# Reshaping a nanobody against a periplasmic heavy metal sensor

An arginine projects from a helix in our target, a periplasmic heavy metal sensor from an Omnitrophica bacterium. It has an aspartate for a neighbour, while glycines on the preceding turns leave room for a side chain to lie close to the backbone. Other helical stretches and nearby loops complete the site.

Target sequence: MVRRCQIVIGILSLTISSAALNAQDGPFMHLYFGVENSEDLSSWTDPDLIAQLEKMEFGDRQFQVLYREFRQLLNSQKEAREKLREVVALGKRVHNLLLVLSDEKVNRYGDLLGMMRDILRMESQRLAELINQDAQAVYLHTVDQEWLDYLDKECSKKFAPQGEN

The binder is a nanobody of 117 residues.

Starting sequence: QVQLQESGGGLVQAGGSLRLSCAASGSRLIFSRMGWYRQAPGKQRELVAVIHYARINYADSVKGRFTISRDNAKNTVYLQMDSLRPEDTAVYYCNAIQSGPGSTEYWGQGTQVTVSS

Predicted complex (target, then binder):
Amino acid sequence: MVRRCQIVIGILSLTISSAALNAQDGPFMHLYFGVENSEDLSSWTDPDLIAQLEKMEFGDRQFQVLYREFRQLLNSQKEAREKLREVVALGKRVHNLLLVLSDEKVNRYGDLLGMMRDILRMESQRLAELINQDAQAVYLHTVDQEWLDYLDKECSKKFAPQGEN
Amino acid sequence: QVQLQESGGGLVQAGGSLRLSCAASGSRLIFSRMGWYRQAPGKQRELVAVIHYARINYADSVKGRFTISRDNAKNTVYLQMDSLRPEDTAVYYCNAIQSGPGSTEYWGQGTQVTVSS
Repeated sequence: MVRRCQIVIGILSLTISSAALNAQDGPFMHLYFGVENSEDLSSWTDPDLIAQLEKMEFGDRQFQVLYREFRQLLNSQKEAREKLREVVALGKRVHNLLLVLSDEKVNRYGDLLGMMRDILRMESQRLAELINQDAQAVYLHTVDQEWLDYLDKECSKKFAPQGEN
Repeated sequence: QVQLQESGGGLVQAGGSLRLSCAASGSRLIFSRMGWYRQAPGKQRELVAVIHYARINYADSVKGRFTISRDNAKNTVYLQMDSLRPEDTAVYYCNAIQSGPGSTEYWGQGTQVTVSS
């Protein structure tokens, strides 16, 4: 008997079809918006976390540490309920960081942090559905490996030898 | 709450240029996808250009003539339209999508672009 939990972890890393990335609005548009009982993104806004993040310096080193946490969490093989708690915690941290960054830093990191936030939200939904074993609500939400490769390259560039403008 | 406001439309001669802007008010969200659609009289609305984080896609009919970009600090997406043709005449709509659970799709009211021969 094949265990479903093992398959779902593999599915996250591989699973958006090229049809889902088509410029036409297709059924994948509905999947992003049509999940009943999904929490609104504003539910991740946390004034206490905002207050903490406002006091912290955020730059290229802090981004790289954050990104390493993100990749390690996505690749972790821990139990689904434990992983869900960590995914939501990291997702909230990224969401609230975006709310407090200066204009300059939003322009520098905003696309990357926004992508990380959205990946963490989709992963949280996937894990919640896996825990509930609701076959109708199991949707394949993944980011093209090209996006993860792009994020990896940007992280490496931020620690390049001095000389970059 | 979040509202999209297009600007920059108008009348222009064939071969000319226009720059459309779409500013989102009410939130400092980084939308997962922002884009431009257009609808000519009697036709279905069609995708013109979309920016999905770092990935950009264009309709074949506008490749090489139109450029989409965005400014995250201003929460604004732009469409630079060069070498305009009469067949580019349409109402242009801004669209923004926040992906994931509880995501929301937003549309602007549209701005008219008219390209005269």

All structures and binding effects described here are computed, and none has been measured. Numbering is sequential along each chain and follows no antibody scheme, and the target's arginine is R117. In each round, a script makes substitutions in the best design so far, called the reference.

## Round 1: R55->I

What happens when an arginine in CDR2 becomes isoleucine?

Prediction: R55->I is expected to give a stronger binder, which becomes the reference. The arginine only grazes target E146, whereas isoleucine rests against target F28 and Y150. A compact hydrocarbon probably suits these aromatic rings better than a long, charged chain. Elsewhere, binder S32 gains a hydrogen bond to target D118, and binder L47 and N57 meet target D25.

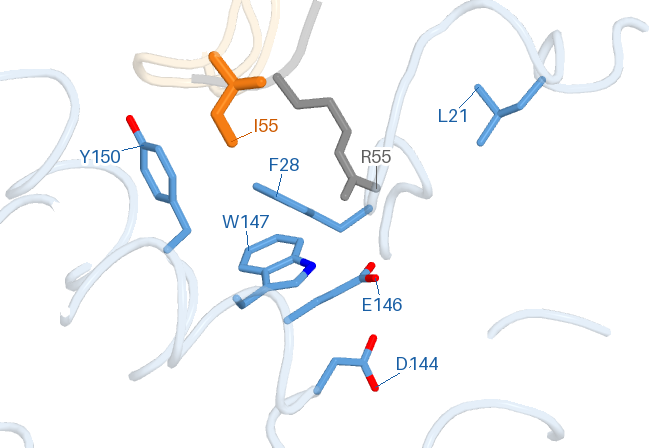
R55->I near target F28, E146 and Y150, with the old side chain gray, the new one orange and target residues blue. Each close-up shows one of several predicted models, with close polar atoms joined by dashes; the description keeps to bonds found in a majority of the models.

## Round 2: H52->L

How does leucine compare with histidine in the same loop?

Prediction: H52->L is predicted to be neutral, so the reference stands. Histidine touches target M29 and L31, while leucine keeps only M29. Binder Y53 gains a hydrogen bond to the backbone of target G114, which may offset the loss.

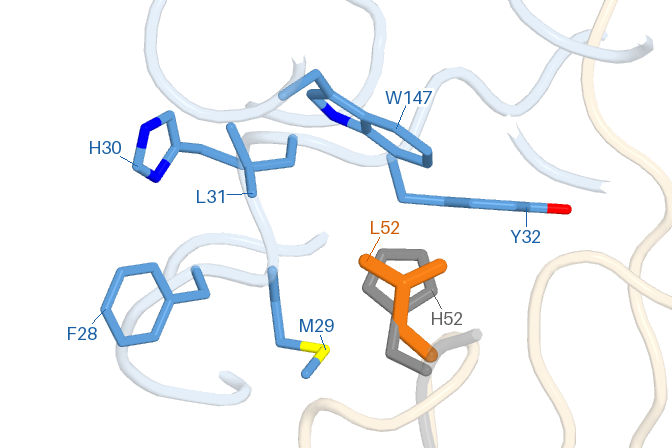
H52->L beside target F28, M29, L31 and Y32.

## Round 3: I56->T

Does a smaller, more polar residue at this CDR2 position matter?

Prediction: With I56->T, predicted affinity increases, and the substitution is kept. Neither side chain has a lasting contact with the target, so the effect is probably indirect. Binder H52 gains a hydrogen bond to the backbone of target F28 and contact with W147. Binder Y53 bonds to the backbone of target G114, while binder L47 leaves target D25.

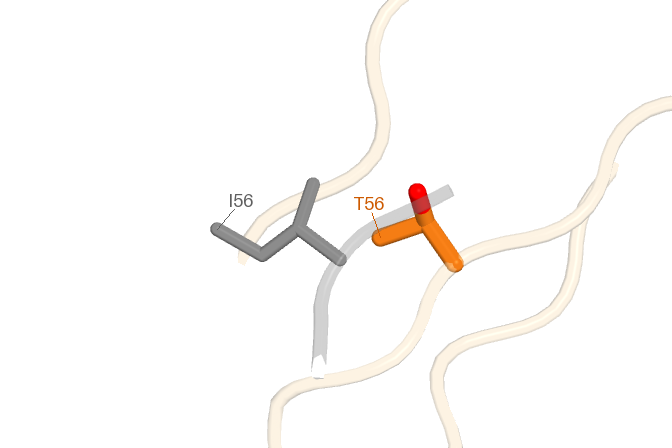
I56->T, with no target residue near enough to draw.

## Round 4: I30->L/H52->L/Q98->A

What comes of changing all three CDRs together?

Prediction: I30->L/H52->L/Q98->A is a better predicted binder and takes over as the reference. The pose shifts. Binder L30 preserves the contact with target G110 and the backbone hydrogen bond to R117. Binder L52 lies against target F28, M29 and Y32, giving up histidine's hydrogen bond and its contact with W147.

In CDR3, glutamine touches target L41 and bonds to R117 and D118, whereas alanine bonds to R117 through its backbone. Binder S99 now reaches target L41 and R121, and binder R28 trades its salt bridge with target D103 for a bond to the backbone of L99. The small alanine may let CDR3 settle closer, but no substitution can be credited alone.

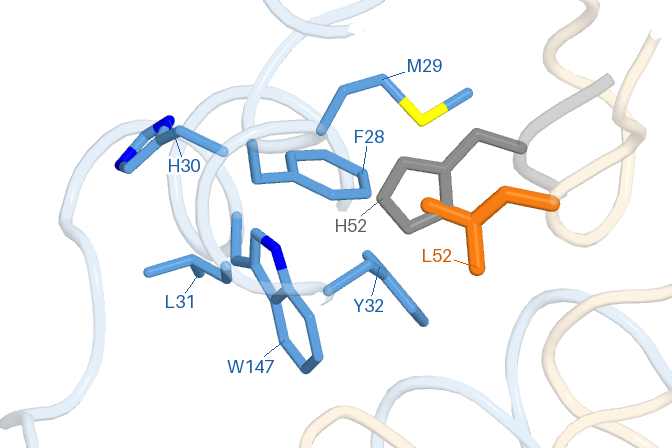
H52->L among target F28, M29, Y32 and W147.

## Round 5: P101->D

What if the proline in CDR3 becomes aspartate?

Prediction: P101->D is predicted to be deleterious and is dropped. Proline nestles against target L31, Y32 and M122, with a backbone hydrogen bond to R121. In a shifted pose, aspartate merely brushes target D40, and binder L30 and Y53 lose their bonds to target R117. The nonpolar ring probably supplies both fit and loop shape.

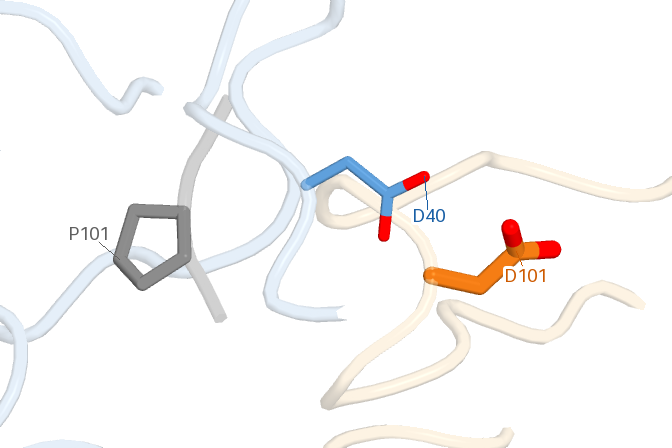
P101->D near target D40, with the old binder laid onto the new pose.

## Round 6: S99->K

How does lysine fare in place of a CDR3 serine?

Prediction: Predicted affinity decreases with S99->K, so serine stays. Serine contacts target L41 and bonds through its backbone to R121, while lysine only leans on R121. Bringing like charges together may add to the cost, although binder S32 gains a hydrogen bond to target D118.

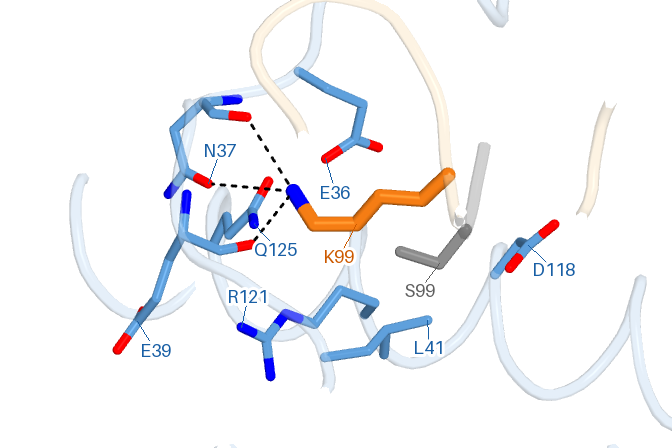
S99->K with target E39, L41, D118 and R121.

## Round 7: L29->I/L30->I/P101->R

What do two isoleucines in CDR1 and an arginine in CDR3 do?

Prediction: L29->I/L30->I/P101->R is expected to be a weaker binder and is set aside. Binder position 29 loosens its contact with target L41, and position 30 loses target G110 but keeps its backbone bond to R117. The new arginine only skims target L31, Y32 and G34, without proline's bond to R121. Losing proline may again be costly, though the substitutions cannot be separated.

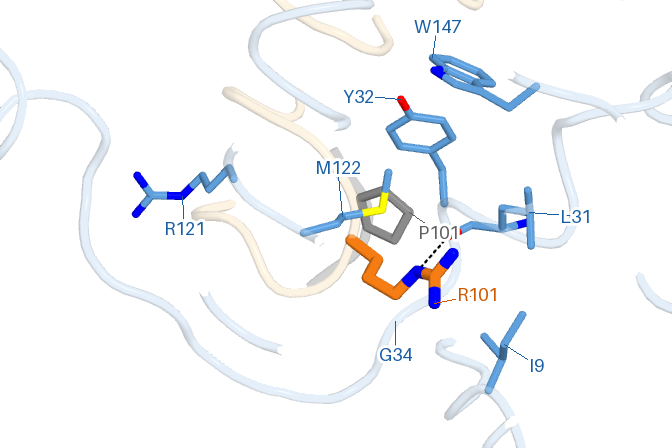
P101->R near target L31, Y32, G34, R121 and M122.

## Round 8: G102->S

What follows when a CDR3 glycine acquires a small side chain?

Prediction: G102->S gives a poorer predicted binder, and glycine remains. Glycine lightly touches target N37 and S38, and serine finds no stable partner. The pose shifts, and binder Y53 and A98 lose their hydrogen bonds to target R117. Glycine may allow a backbone turn that serine resists.

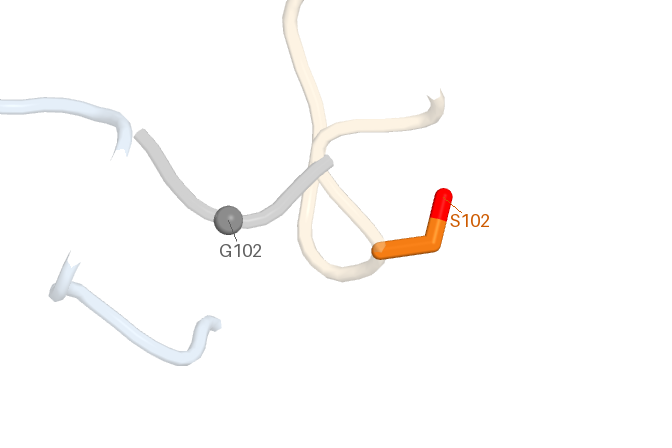
G102->S, with the old binder laid onto the new pose and no target residue close enough to show.

## Round 9: R33->P

How does CDR1 respond to a proline?

Prediction: Predicted affinity decreases sharply with R33->P, which is discarded. The arginine has no persistent target contact, yet the variant cannot be placed reliably on the target. Contacts do not explain this. Proline restricts the backbone and removes its amide hydrogen, so it may disturb the nanobody's own structure.

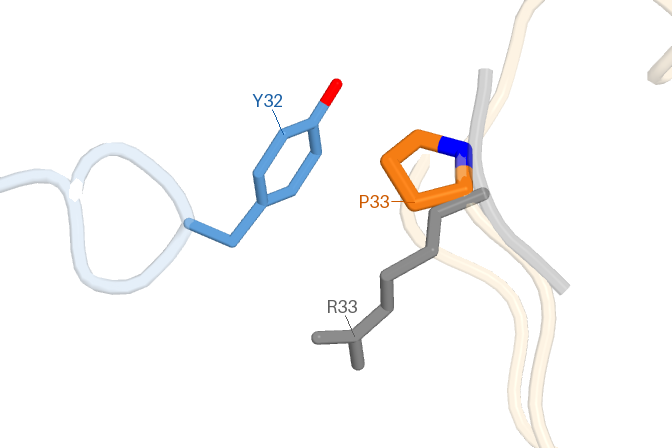
R33->P near target Y32, with the variant laid onto the earlier design's pose.

## Round 10: S32->R/L52->Y/Y106->F

What about larger residues in CDR1 and CDR2, with a hydroxyl removed from CDR3?

Prediction: S32->R/L52->Y/Y106->F is predicted to be deleterious, leaving the reference in place. Binder position 32 stays marginal, and 106 still lacks a steady contact. Binder Y52 keeps target Y32, exchanges F28 and M29 for M115 and W147, and hydrogen bonds to D118. As the pose shifts, binder L30, Y53 and A98 lose their bonds to target R117, which may outweigh the gains.

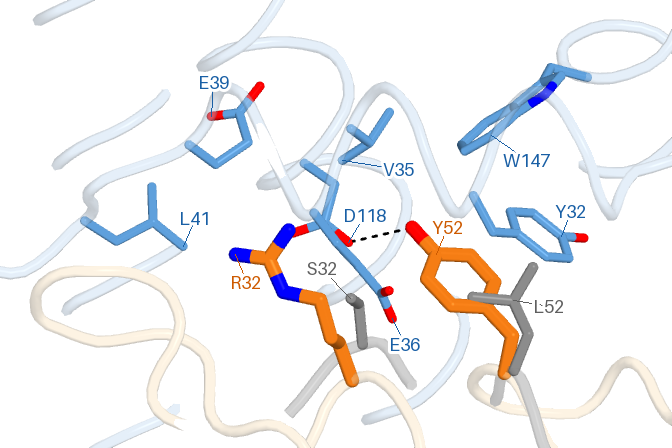
L52->Y and S32->R with target Y32, V35, E36, D118 and W147.

## Round 11: V50->M/Y53->L/Y58->T

Where do three substitutions within CDR2 lead?

Prediction: V50->M/Y53->L/Y58->T is a far poorer predicted binder and is not kept. Binder Y53 lies across target D111, G114 and M115, hydrogen bonding to R117, D118 and the G114 backbone. Leucine's side chain cannot make such bonds, and in a different pose it sits among target M115, I119, M122 and W147. Binder M50 reaches target F33, while position 58 remains without a firm contact. Loss of Y53 is a plausible cause, but it is not isolated.

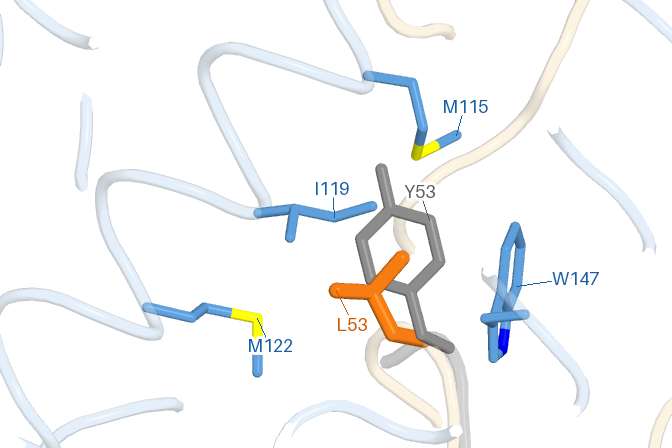
Y53->L among target M115, I119, M122 and W147, with the old binder laid onto the new pose.

## Round 12: S32->N

What does asparagine do in place of a CDR1 serine?

Prediction: S32->N is expected to make a weaker binder, so serine is retained. Serine sits at the fringe of target Y32, R117 and D118, whereas asparagine hydrogen bonds to D118. The pose shifts, however, and binder L30 loses both target G110 and its backbone bond to R117. The new bond seems to come at the expense of the surrounding fit.

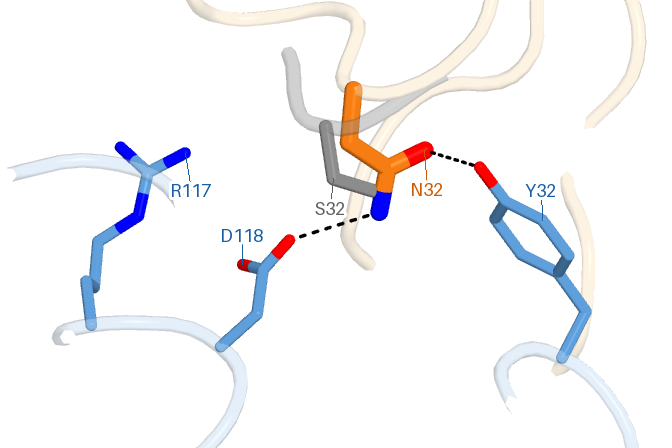
S32->N beside target Y32, R117 and D118.

## Round 13: V50->L

Does an extra carbon at this CDR2 position make a difference?

Prediction: Predicted affinity is about the same with V50->L, and the reference holds. Valine grazes target M29, while leucine rests on F33, and binder R33 gains a hydrogen bond to the backbone of target Y32. These added contacts bring no evident advantage.

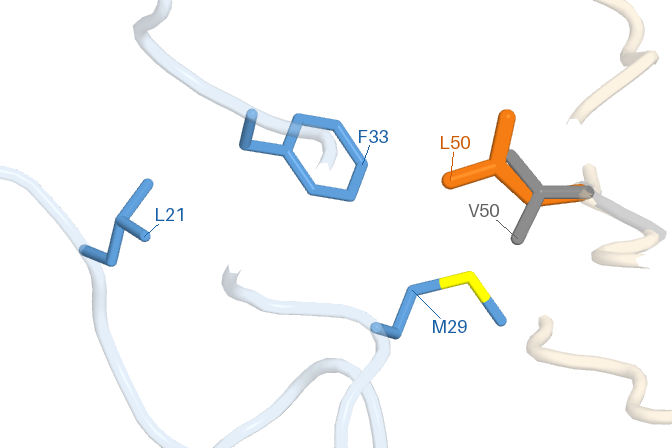
V50->L near target L21, M29 and F33.

## Round 14: Y53->T/I97->P/G100->S

What results from threonine in CDR2 with proline and serine in CDR3?

Prediction: Y53->T/I97->P/G100->S is predicted to be strongly deleterious and is rejected. No dependable pose emerges, so the new contacts are unknown. In the reference, binder I97 and G100 touch the target only lightly. Threonine is probably too short to replace tyrosine on the target helix, and the other substitutions could distort CDR3.

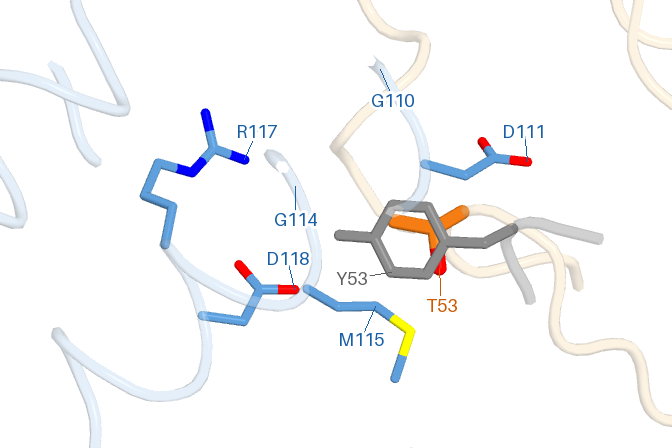
Y53->T with target D111, G114, M115, R117 and D118.

## Round 15: Y58->F

Does the hydroxyl of this CDR2 tyrosine play a part?

Prediction: Y58->F is predicted to be neutral and is not carried forward. Neither ring contacts the target consistently, so the hydroxyl appears to contribute little.

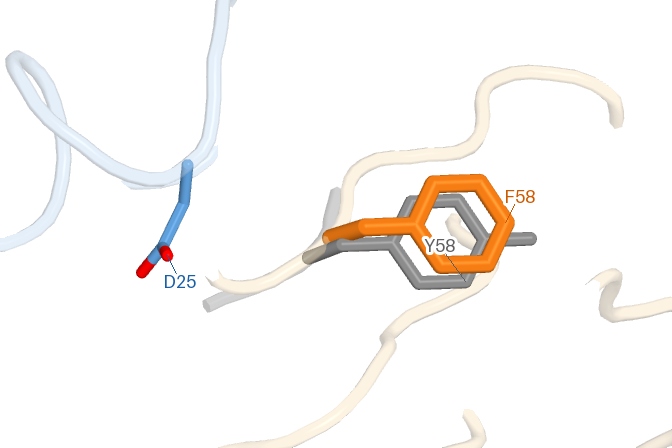
Y58->F near target D25.

## Round 16: F31->Y/Y53->M/G102->Q

How do tyrosine in CDR1, methionine in CDR2 and glutamine in CDR3 combine?

Prediction: F31->Y/Y53->M/G102->Q is expected to be a much weaker binder, and the reference is unchanged. Its placement is too uncertain to assign contacts. Binder F31 only brushes target R117 in the reference. Methionine lacks the ring and hydroxyl of binder Y53, and glutamine removes the flexibility of G102, so either could contribute.

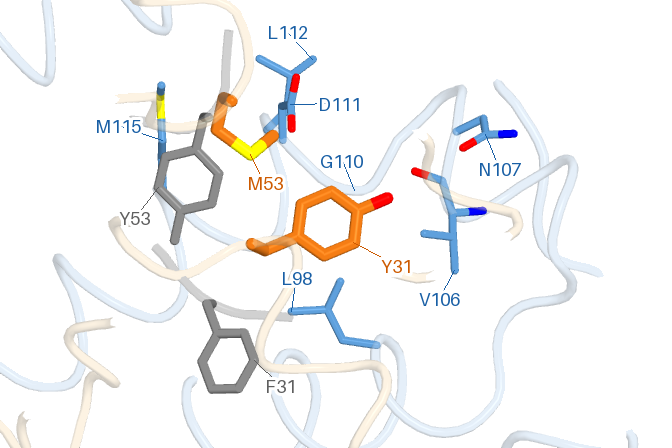
Y53->M and F31->Y near target L98, G110, D111 and M115, with the variant laid onto the earlier design's pose.

## Round 17: L30->T

What happens when a CDR1 leucine becomes threonine?

Prediction: With L30->T, predicted affinity decreases, and leucine stays. Leucine covers target G110 and bonds through its backbone to R117, while threonine just grazes L41. Binder Y53 and A98 also lose their bonds to target R117, suggesting that the larger hydrophobic side chain helps seat the other loops too.

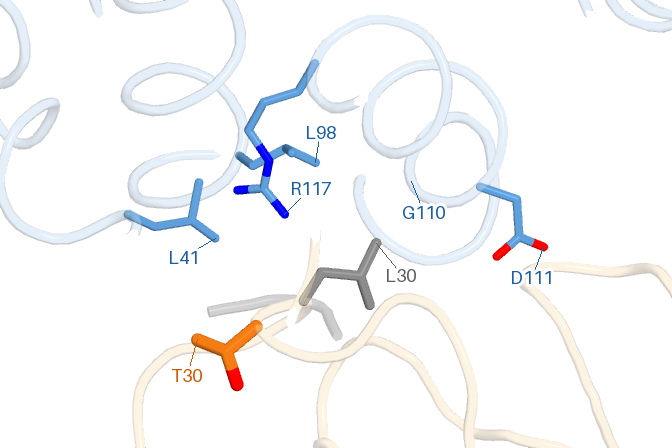
L30->T among target L41, L98, G110 and R117.

## The final design

The best design is the reference from round 4, carrying I30->L/H52->L/R55->I/I56->T/Q98->A. It is a far better predicted binder than the start, and its interface is modelled with moderate confidence.

Final sequence: QVQLQESGGGLVQAGGSLRLSCAASGSRLLFSRMGWYRQAPGKQRELVAVILYAITNYADSVKGRFTISRDNAKNTVYLQMDSLRPEDTAVYYCNAIASGPGSTEYWGQGTQVTVSS

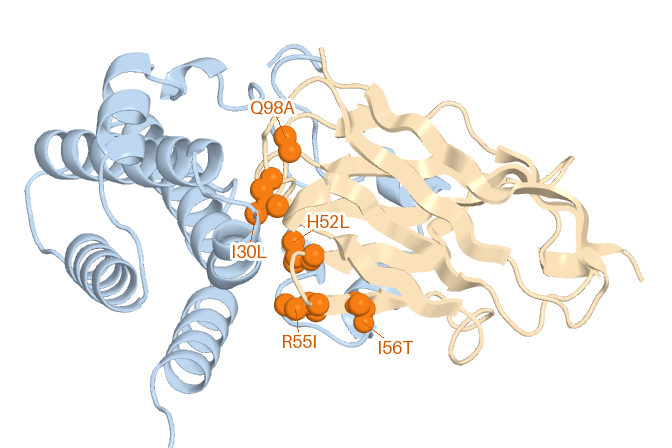
The whole final complex, with the target pale blue, the binder pale orange and side chains that differ from the start as orange spheres.

## What this target wants from a binder

The predictions favor gathering all three CDRs around target R117, with hydrogen bonds from binder Y53 and the backbones of L30 and A98. Binder position 30 suits a hydrophobic residue such as leucine over target G110. Position 53 suits tyrosine, which lies over target G114 and also bonds to D118. Every variant lacking it is a far poorer predicted binder, although each carries other substitutions too.

Around this centre, the predictions favor nonpolar contacts: binder I55 against target F28 and Y150, and binder P101 against target L31, Y32 and M122. Elsewhere in the binder, they prefer threonine to isoleucine at 56, serine at 32 and 99, and glycine at 102, while 52 accepts histidine or leucine.

They disfavor charged residues at binder position 101, lysine at 99, threonine at 30 and proline at 33. A new polar contact is not enough by itself: the salt bridge from binder R28 to target D103 returns in several poorer predicted binders, often as the bonds around target R117 come apart.